Interviewer: The target is the Receptor L-domain domain-containing protein from Emiliania huxleyi: MQVRGNTNLASLAMPNLSDLYGYIDVHNNAKLASLTMNNLFLVDGGIISVLDNPNLASLTMPSLGGGSWWNIIVDPKPATCNVGLYTC

The starting antibody Fv, numbered sequentially along each chain, is: VH: EVQLQESGTELVKPGASVKISCKASGYDFTESDAHWVKQRPEQGLEWIGYIDLLYGYTKYNEKFKVKATLTADQSSSTAYMQLNSLTSEDSAVYFCKRRIYSEPGFEYWGQGTTLTVSS VL: DIELTQSPSSLSASLGGKVTITCKASQDVRNFVGWYQHKPGKGPRLLIHYNSRLAPGIPSRFRGSGSGRDYSFSISNLEGGDIATYYCLQFLYGVTFGGGTKLEIK

Modelled complex:
């Protein structure tokens, strides 16, 4: 799943997404303030990258488990960053 | 075809440092990671940490935070692990595991680097 | 820290037979368990990821199952190429490997 280079996207919520076969890349979204995936549990590609979103204030993935030895990369870090058992 | 080449066998003295490498070829590894795993006959397998080659972010197993330093050169698709202040406990086979971010479910392993620390 | 207790430490079995290896976690790992095959002189090979999912190209005679703290792995219709050491791992709280199981085939 890629969400890249959106100049007008202000928020993204995927409340029903629980399992993703692939990776997550949320990159260079100038107005993105909120990213929420409350039921996301498994990312089978094992990588979550939330990078260069300068106005991101909130990242919320509270149910996040894991994938193939994966990790989360978040930079710049938002003021609210809840990624379950991981750290921003 | 993807190929991973680790450093060859290393024989080193206690107190020294060593830097081992894991070079990937045969595909674009620009957006990739590398994990390092230690194998000793009596201890099994231990995860050391990972590095992201795109941005250089690292994460370490707490046990190895002082022992190991992970670096990478994205332009050569090479990941490195430096092991410091070597002792006999560091004698092991060290594996790298690589993944390309756009290829979920696939992983590639090096052949292993044998490190022997002898006085 | 999560400990994985893998049993047995060694196994001997016949061609065409079936073996089962168990892995018990010190706490609930929510199915974040994988299984690896390792042969001398080669890198580890992923067989099963996320408890029961076959890795690409792995035949269905390899099987994983379990939940909570208790996981198992089986190999049916054993072949000579299955002589190896097998490891479980958990990957929910960092990465921890089981102690390994050496499989011999007679």
């Amino acid at each position: 799943m890629q969400v890249r280079g959106n100049t007008n996207l202000a928020s993204l919520a995927m409340p029903n997404l629980s399992d993703l076969y692939g990776y997550i890349d949320v990159h260079n979204n100038a107005k993105l303030a909120s990213l929420t995936m409350n039921n996301l549990f498994l990312v089978d590609g094992g990588i979550i990258s939330v990078l260069d979103n300068p106005n991101l204030a909130s990242l919320t993935m509270p149910s996040l488990g894991g994938g193939s030895w994966w990790n989360i990369i978040v930079d710049p870090k938002p003021a609210t960053c809840n990624v379950g058992l991981y750290t921003c | 075809e993807v190929q991973l080449q680790e450093s060859g066998t290393e024989l080193v003295k206690p107190g020294a440092s060593v830097k081992i490498s894991c070079k990937a070829s045969g595909y674009d590894f620009t957006e990739s990671d590398a994990h390092w795993v230690k194998q000793r006959p009596e201890q099994g397998l231990e995860w050391i940490g990972y590095i992201d080659l795109l941005y250089g972010y690292t994460k370490y197993n707490e046990k190895f935070k002082v022992k190991a330093t992970l670096t990478a050169d994205q332009s050569s698709s090479t990941a490195y692990m430096q092991l410091n202040s070597l002792t006999s406990e560091d004698s092991a086979v060290y594996f790298c595991k690589r993944r390309i971010y756009s290829e979920p479910g696939f992983e590639y392993w090096g052949q292993g680097t044998t490190l022997t620390v002898s006085s | 820290d999560i400990e994985l207790t893998q049993s047995p430490s060694s196994l001997s079995a016949s061609l065409g037979g079936k073996v089962t290896i168990t892995c018990k976690a010190s706490q609930d790992v929510r199915n974040f368990v994988g299984w690896y095959q390792h042969k001398p002189g080669k890198g580890p090979r992923l067989l099963i990821h996320y408890n029961s999912r076959l890795a690409p190209g792995i035949p269905s005679r390899f099987r994983g199952s379990g939940s909570g703290r208790d996981y198992s792995f089986s190999i049916s219709n054993l072949e000579g190429g299955d002589i190896a050491t097998y490891y479980c791992l958990q990957f929910l709280y960092g990465v921890t490997f089981g102690g390994g199981t050496k499989l011999e085939i007679k």

All structures and effects on binding here are computed, not measured.

What happens with heavy Arg99Gly?

Designer: This CDR-H3 arginine hydrogen-bonds to the backbone of target Gly45 and Ser68 and rests against Ile47. The change is predicted to weaken binding. No reliable pose emerges, probably because glycine has no side chain to reach that backbone.

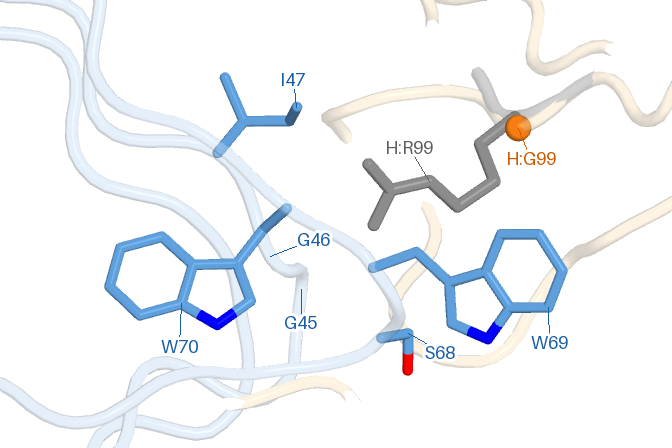
Heavy Arg99Gly near target Gly45, Ile47 and Ser68, with old side chains gray, new ones orange and target residues blue. The close-ups each come from a single predicted structure, whose polar contacts are dashed; the discussion ignores those that don't recur across predictions.

Interviewer: What about heavy Tyr55Pro/Arg99Ile with light Phe32Trp/Leu92Gly?

Designer: Besides heavy Arg99, this replaces heavy Tyr55, which meets target His27 and Leu51, and two light residues covering target Phe41, Gly65, Gly66 and Leu85. The mutant comes out behind in the prediction. Its placement is uncertain, and the blame cannot be divided among the changes.

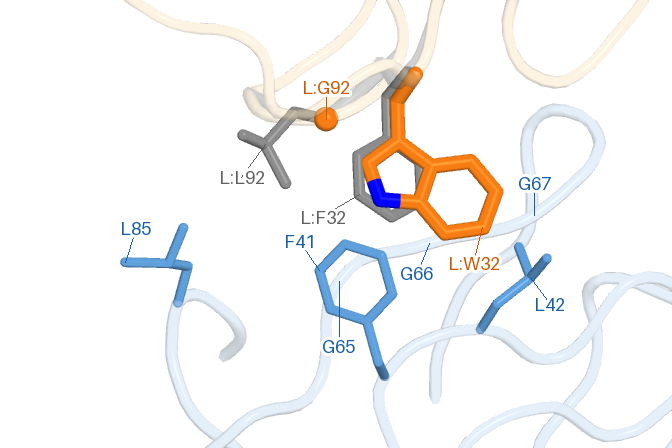
Light Phe32Trp/Leu92Gly near target Phe41, Gly65 and Leu85.

Interviewer: And heavy Tyr55Lys alone?

Designer: The CDR-H2 tyrosine hydrogen-bonds to target His27 and leans on Leu51. Lysine is predicted to be harmful, leaving no dependable pose. A flexible, charged chain may be a poor substitute for a ring lying across these strands.

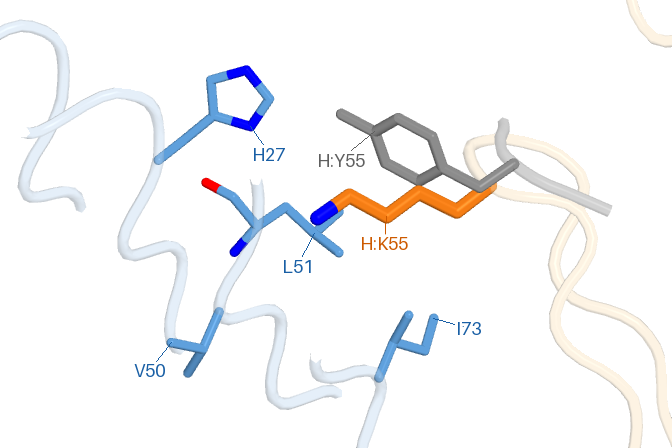
Heavy Tyr55Lys beside target His27 and Leu51.

Interviewer: How does light Arg30Leu fare?

Designer: That CDR-L1 arginine lies against target Phe41. Leucine comes out far behind in the prediction, so the starting sequence remains the working design. The pose is unresolved, and the original contact does not explain so large a loss.

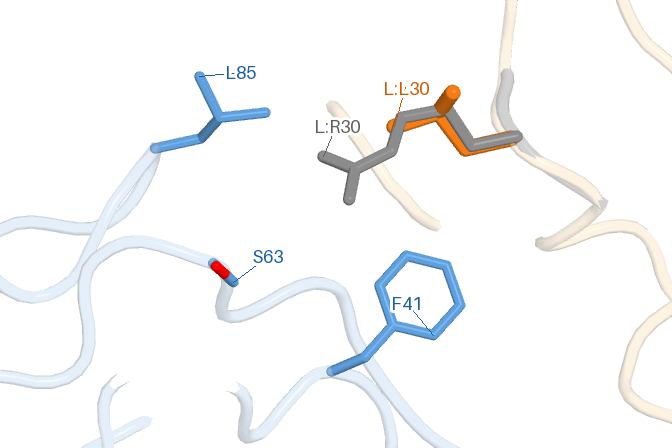
Light Arg30Leu near target Phe41 and Leu85.

Interviewer: What of heavy Pro104Arg with light Leu92Pro/Tyr93Asn/Val95Ile?

Designer: Heavy Pro104 touches target Gly22. In CDR-L3, Leu92 meets target Gly65 and Leu85, Tyr93 meets target Leu85, and Val95 meets target Trp69. The combination is predicted to strengthen binding and becomes the working design.

Heavy Arg104 now lies on target Tyr21, and light Asn93 hydrogen-bonds to target Thr87, while light Pro92 and Ile95 keep target Leu85 and Trp69, respectively. Heavy Glu31 and Tyr55 gain hydrogen bonds to target Tyr23 and Asp25, though heavy His35 loses its bond to the target Trp69 backbone. The added polar contacts may help, but no single change can take the credit.

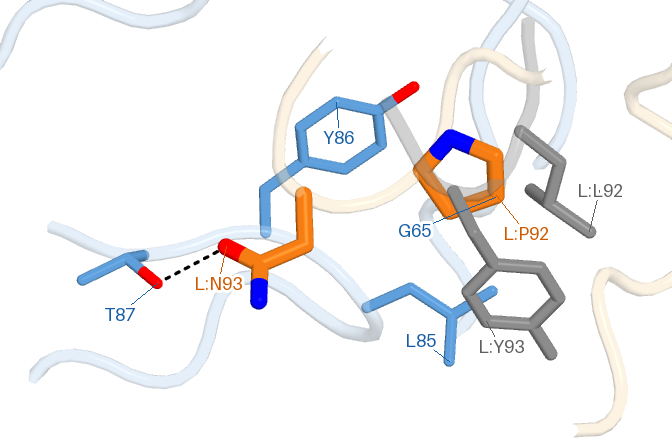
Light Leu92Pro/Tyr93Asn beside target Leu85 and Thr87.

Interviewer: What does heavy Glu103Lys do?

Designer: The CDR-H3 glutamate only grazes target Gly45. Reversing its charge is predicted to be harmless, but is not adopted. Lysine finds no lasting partner, which suggests a peripheral position.

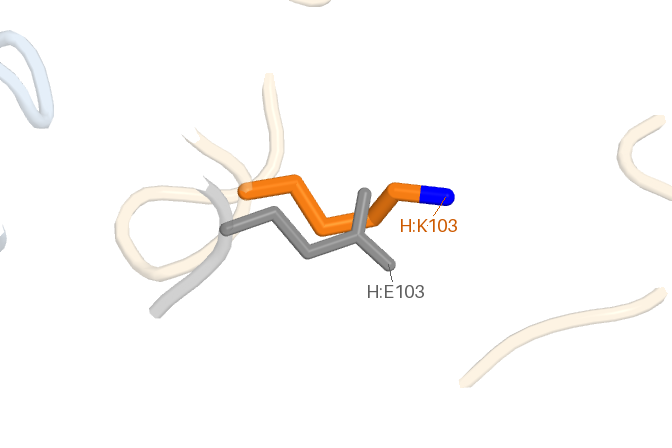
Heavy Glu103Lys, with no target residue close enough to draw.

Interviewer: And heavy Tyr55Phe?

Designer: The tyrosine now hydrogen-bonds to target Asp25 and contacts His27 and Leu51. Phenylalanine comes out level in the prediction, so tyrosine stays. The new ring meets target Gln2, Tyr23 and Asp25. Heavy Arg99 and Arg104 gain hydrogen bonds, while heavy Glu31 loses its salt bridge to target Arg4. The hydroxyl appears dispensable.

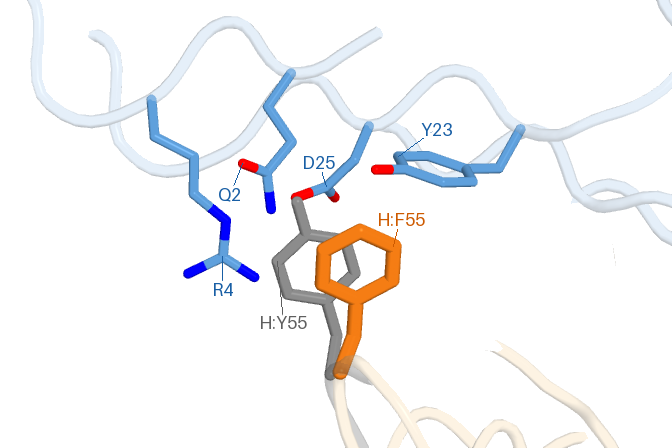
Heavy Tyr55Phe among target Gln2, Tyr23 and Asp25.

Interviewer: What about heavy Asp33Lys?

Designer: This CDR-H1 aspartate has no consistent contact with the target. The change is predicted to weaken binding greatly, and no trustworthy pose remains. Lost contacts cannot explain that; perhaps the longer, oppositely charged chain disturbs neighboring binder residues.

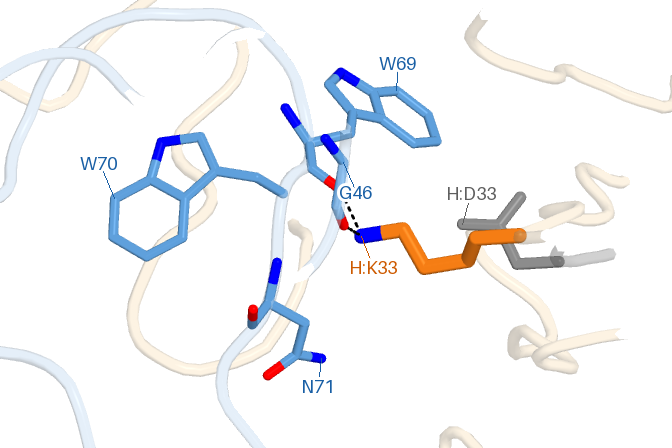
Heavy Asp33Lys near target Trp69, Trp70 and Asn71.

Interviewer: How about heavy Tyr55Phe/Glu107Gln with light Tyr50Trp/Ile95Leu?

Designer: Heavy Tyr55 bonds to target Asp25, and light Tyr50 touches target Phe41. Target Trp69 rests on light Ile95 and just brushes heavy Glu107. This mutant falls behind in the prediction.

Heavy Phe55 meets target Ser49 and Leu51, heavy Gln107 bonds to target Ser68 and Trp69, light Trp50 adds target Gly66, and light Leu95 retains target Trp69. However, heavy Glu31 loses target Arg4 and Tyr23, and heavy Val37 loses target Trp69. Those losses may outweigh the new bonds.

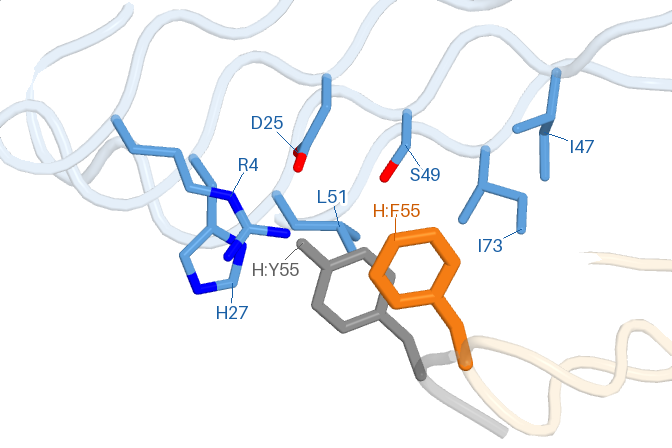
Heavy Tyr55Phe near target Asp25, Ser49 and Leu51.

Interviewer: And heavy Glu103Arg?

Designer: The glutamate again only skims target Gly45. Arginine is predicted to leave binding about the same and is not kept. Like lysine, it makes no stable contact, although heavy Glu31 gains a hydrogen bond to target Gln2.

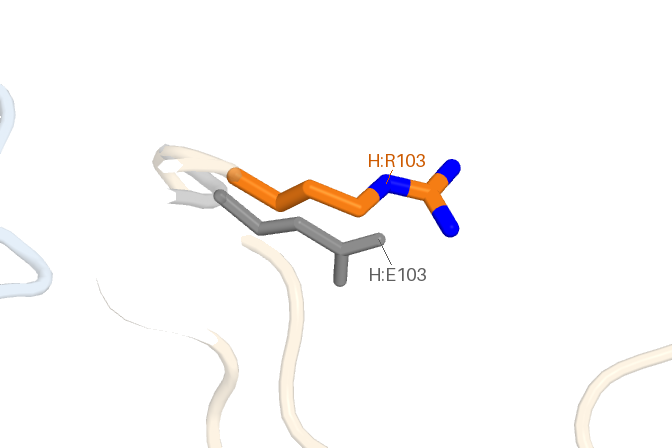
Heavy Glu103Arg, with no target residue within drawing range.

Interviewer: What happens with light Phe32Leu?

Designer: The ring covers target Phe41, Gly65 and Gly66. The prediction is a tie, and phenylalanine stays. Leucine gives up target Phe41 but holds both glycines, and some contacts shift elsewhere. A smaller hydrophobic group seems sufficient against this loop.

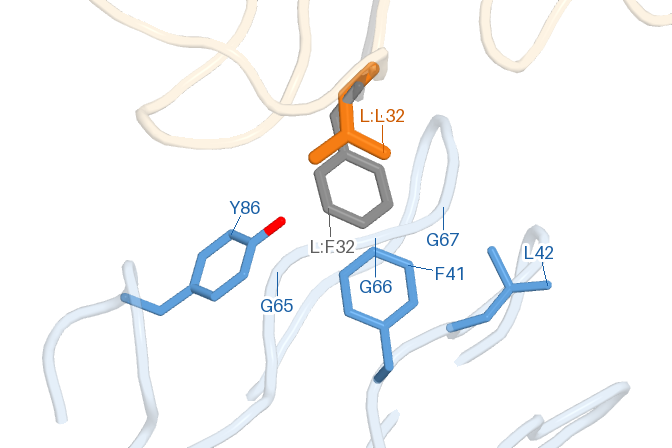
Light Phe32Leu beside target Phe41, Gly65 and Gly66.

Interviewer: And light Phe91Ile?

Designer: This CDR-L3 ring contacts target Gly67, Ser68 and Trp69. Isoleucine is predicted to be harmless, without displacing the working design. It keeps target Ser68 and Trp69, so nonpolar bulk may matter more than aromaticity.

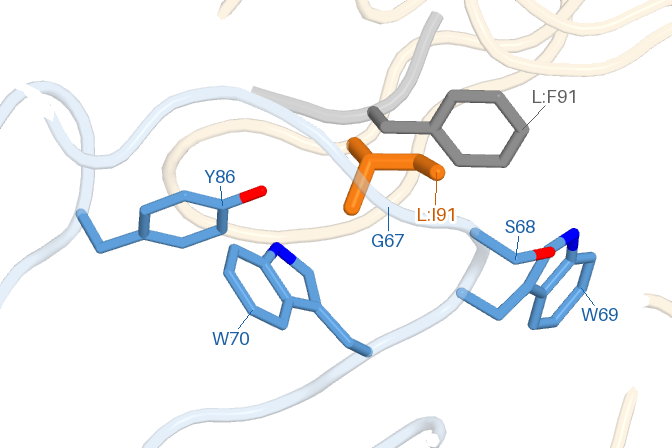
Light Phe91Ile beside target Gly67, Ser68 and Trp69.

Interviewer: What about heavy Tyr101Thr/Glu103Thr with light Arg30Tyr/Leu89Ile?

Designer: Heavy Tyr101 lies on target Tyr23 and Ile47, and heavy Glu103 grazes target Gly45. Light Arg30 now meets target Leu85, and light Leu89 meets target Trp69. Together the changes are predicted to be harmful.

Both light replacements keep their partners, and heavy Thr103 brushes target Tyr21, but heavy Thr101 has no steady contact. Losing that ring is a plausible cause, though no mutant isolates it.

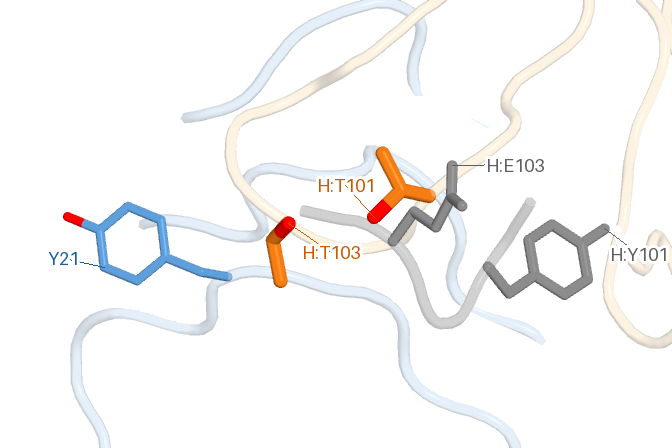
Heavy Tyr101Thr/Glu103Thr near target Tyr21.

Interviewer: How does heavy Tyr55Arg fare?

Designer: It replaces the ring spanning target Asp25, His27 and Leu51, and comes out far behind in the prediction, without a credible pose. Despite the nearby target aspartate, both positive residues do poorly here while phenylalanine is tolerated, suggesting a preference for a neutral aromatic ring.

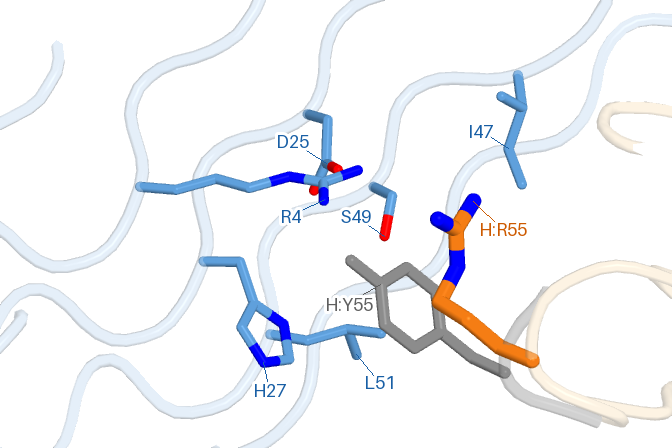
Heavy Tyr55Arg near target Arg4, Asp25 and His27.

Interviewer: And light Phe32Ile?

Designer: The phenylalanine still covers target Phe41, Gly65 and Gly66. Predicted binding hardly moves, so the working design stands. Isoleucine meets target Gly65 and Tyr86, and heavy His35 regains its bond to the target Trp69 backbone. Several hydrophobic shapes apparently fit.

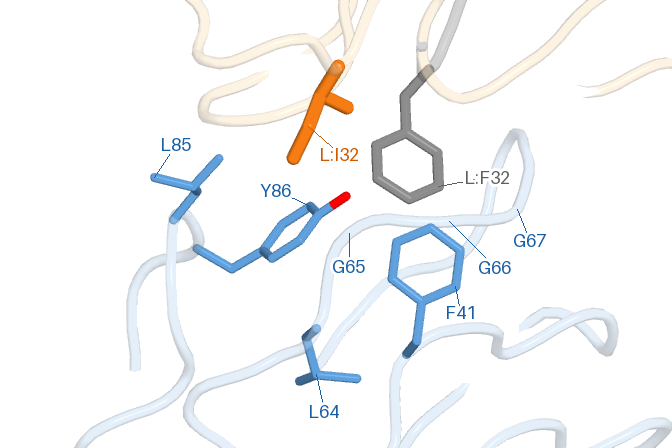
Light Phe32Ile near target Phe41, Gly65 and Tyr86.

Interviewer: What does heavy Tyr50Val do?

Designer: This CDR-H2 tyrosine rests on target Ile73. Valine is predicted to be helpful and joins the working design. Both it and heavy Asp52 now contact target Trp70, although light Tyr36 loses a hydrogen bond to target Trp69. The smaller side chain probably makes room for target Trp70 while offering it a nonpolar surface.

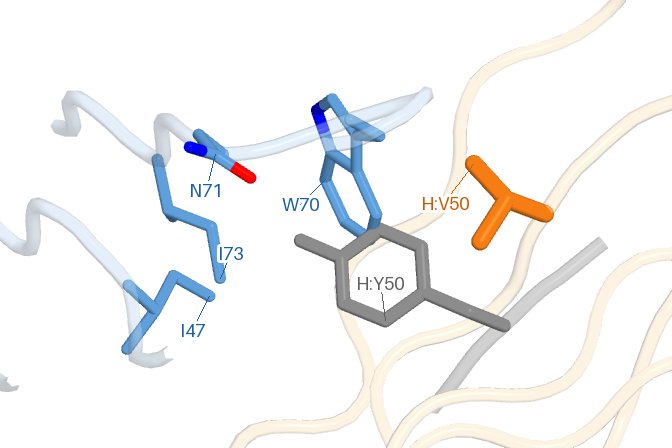
Heavy Tyr50Val beside target Trp70 and Ile73.

Interviewer: What about light Pro92Leu, restoring the original residue?

Designer: Proline touches target Gly65, Gly66, Leu85 and Tyr86. The reversal comes out even in the prediction, and proline stays. The pose shifts: leucine makes a backbone-to-backbone hydrogen bond with target Gly67, and heavy Val50 trades target Trp70 for Trp69. The two arrangements may be comparably good.

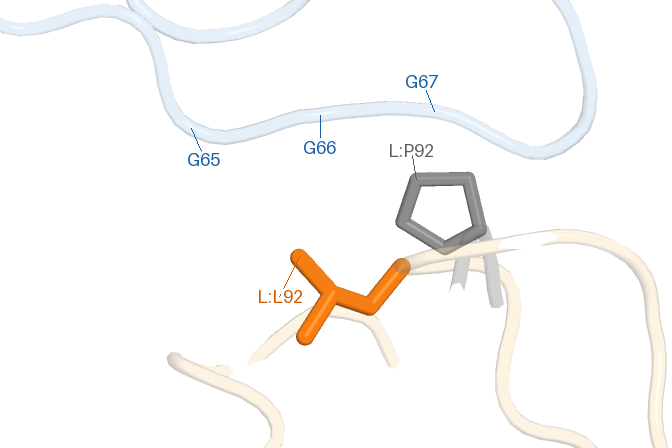
Light Pro92Leu beside target Gly65, Gly66 and Gly67.

Interviewer: And light Asn51Leu?

Designer: This CDR-L2 asparagine has no persistent target contact. Leucine comes out ahead in the prediction and is kept. It has no steady partner either, but light Arg53 gains a salt bridge to target Asp44, while light Tyr50 leaves target Phe41. The effect is presumably indirect, perhaps through the loop's shape.

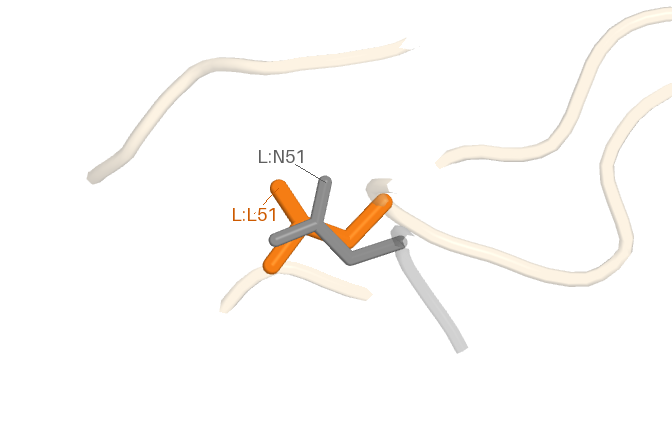
Light Asn51Leu, with no target residue near enough to show.

Interviewer: Which design is best overall?

Designer: The one carrying heavy Tyr50Val/Pro104Arg and light Asn51Leu/Leu92Pro/Tyr93Asn/Val95Ile. It comes out far ahead of the start in the prediction, with a confidently modelled interface: VH: EVQLQESGTELVKPGASVKISCKASGYDFTESDAHWVKQRPEQGLEWIGVIDLLYGYTKYNEKFKVKATLTADQSSSTAYMQLNSLTSEDSAVYFCKRRIYSERGFEYWGQGTTLTVSS VL: DIELTQSPSSLSASLGGKVTITCKASQDVRNFVGWYQHKPGKGPRLLIHYLSRLAPGIPSRFRGSGSGRDYSFSISNLEGGDIATYYCLQFPNGITFGGGTKLEIK

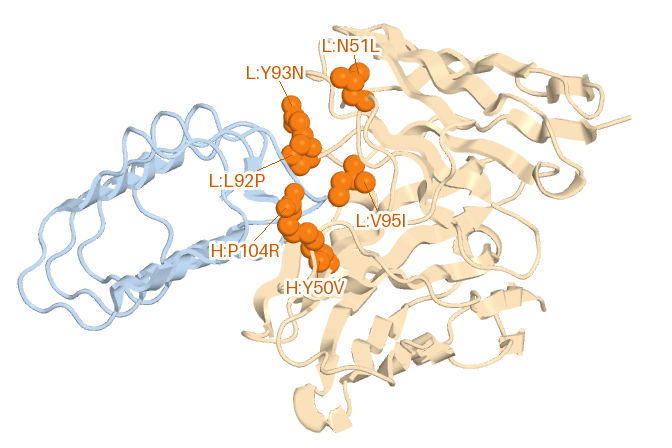
The final complex, with the target pale blue, the binder pale orange and side chains that differ from the start as orange spheres.

Interviewer: What does this target want from a binder?

Designer: The predictions favor a largely hydrophobic pocket around target Trp69, lined by residues including heavy Val37, Trp47 and Trp109 and light Leu89, Phe91, Ile95 and Phe97. Beside it, they favor a small nonpolar residue at heavy 50 for target Trp70, and arginine at heavy 99 to bond with the target's loop backbone.

The target's strands suit an aromatic ring at heavy 55 and probably heavy 101, while light 32 accepts several hydrophobic shapes. Heavy Arg104 and light Arg53 supply positive partners for target Asp44, whereas charge at heavy 103 matters little.

The predictions argue against glycine at heavy 99, positive side chains at heavy 55, lysine at heavy 33 and leucine at light 30. As those last two show, a residue with little direct contact is not necessarily free to change.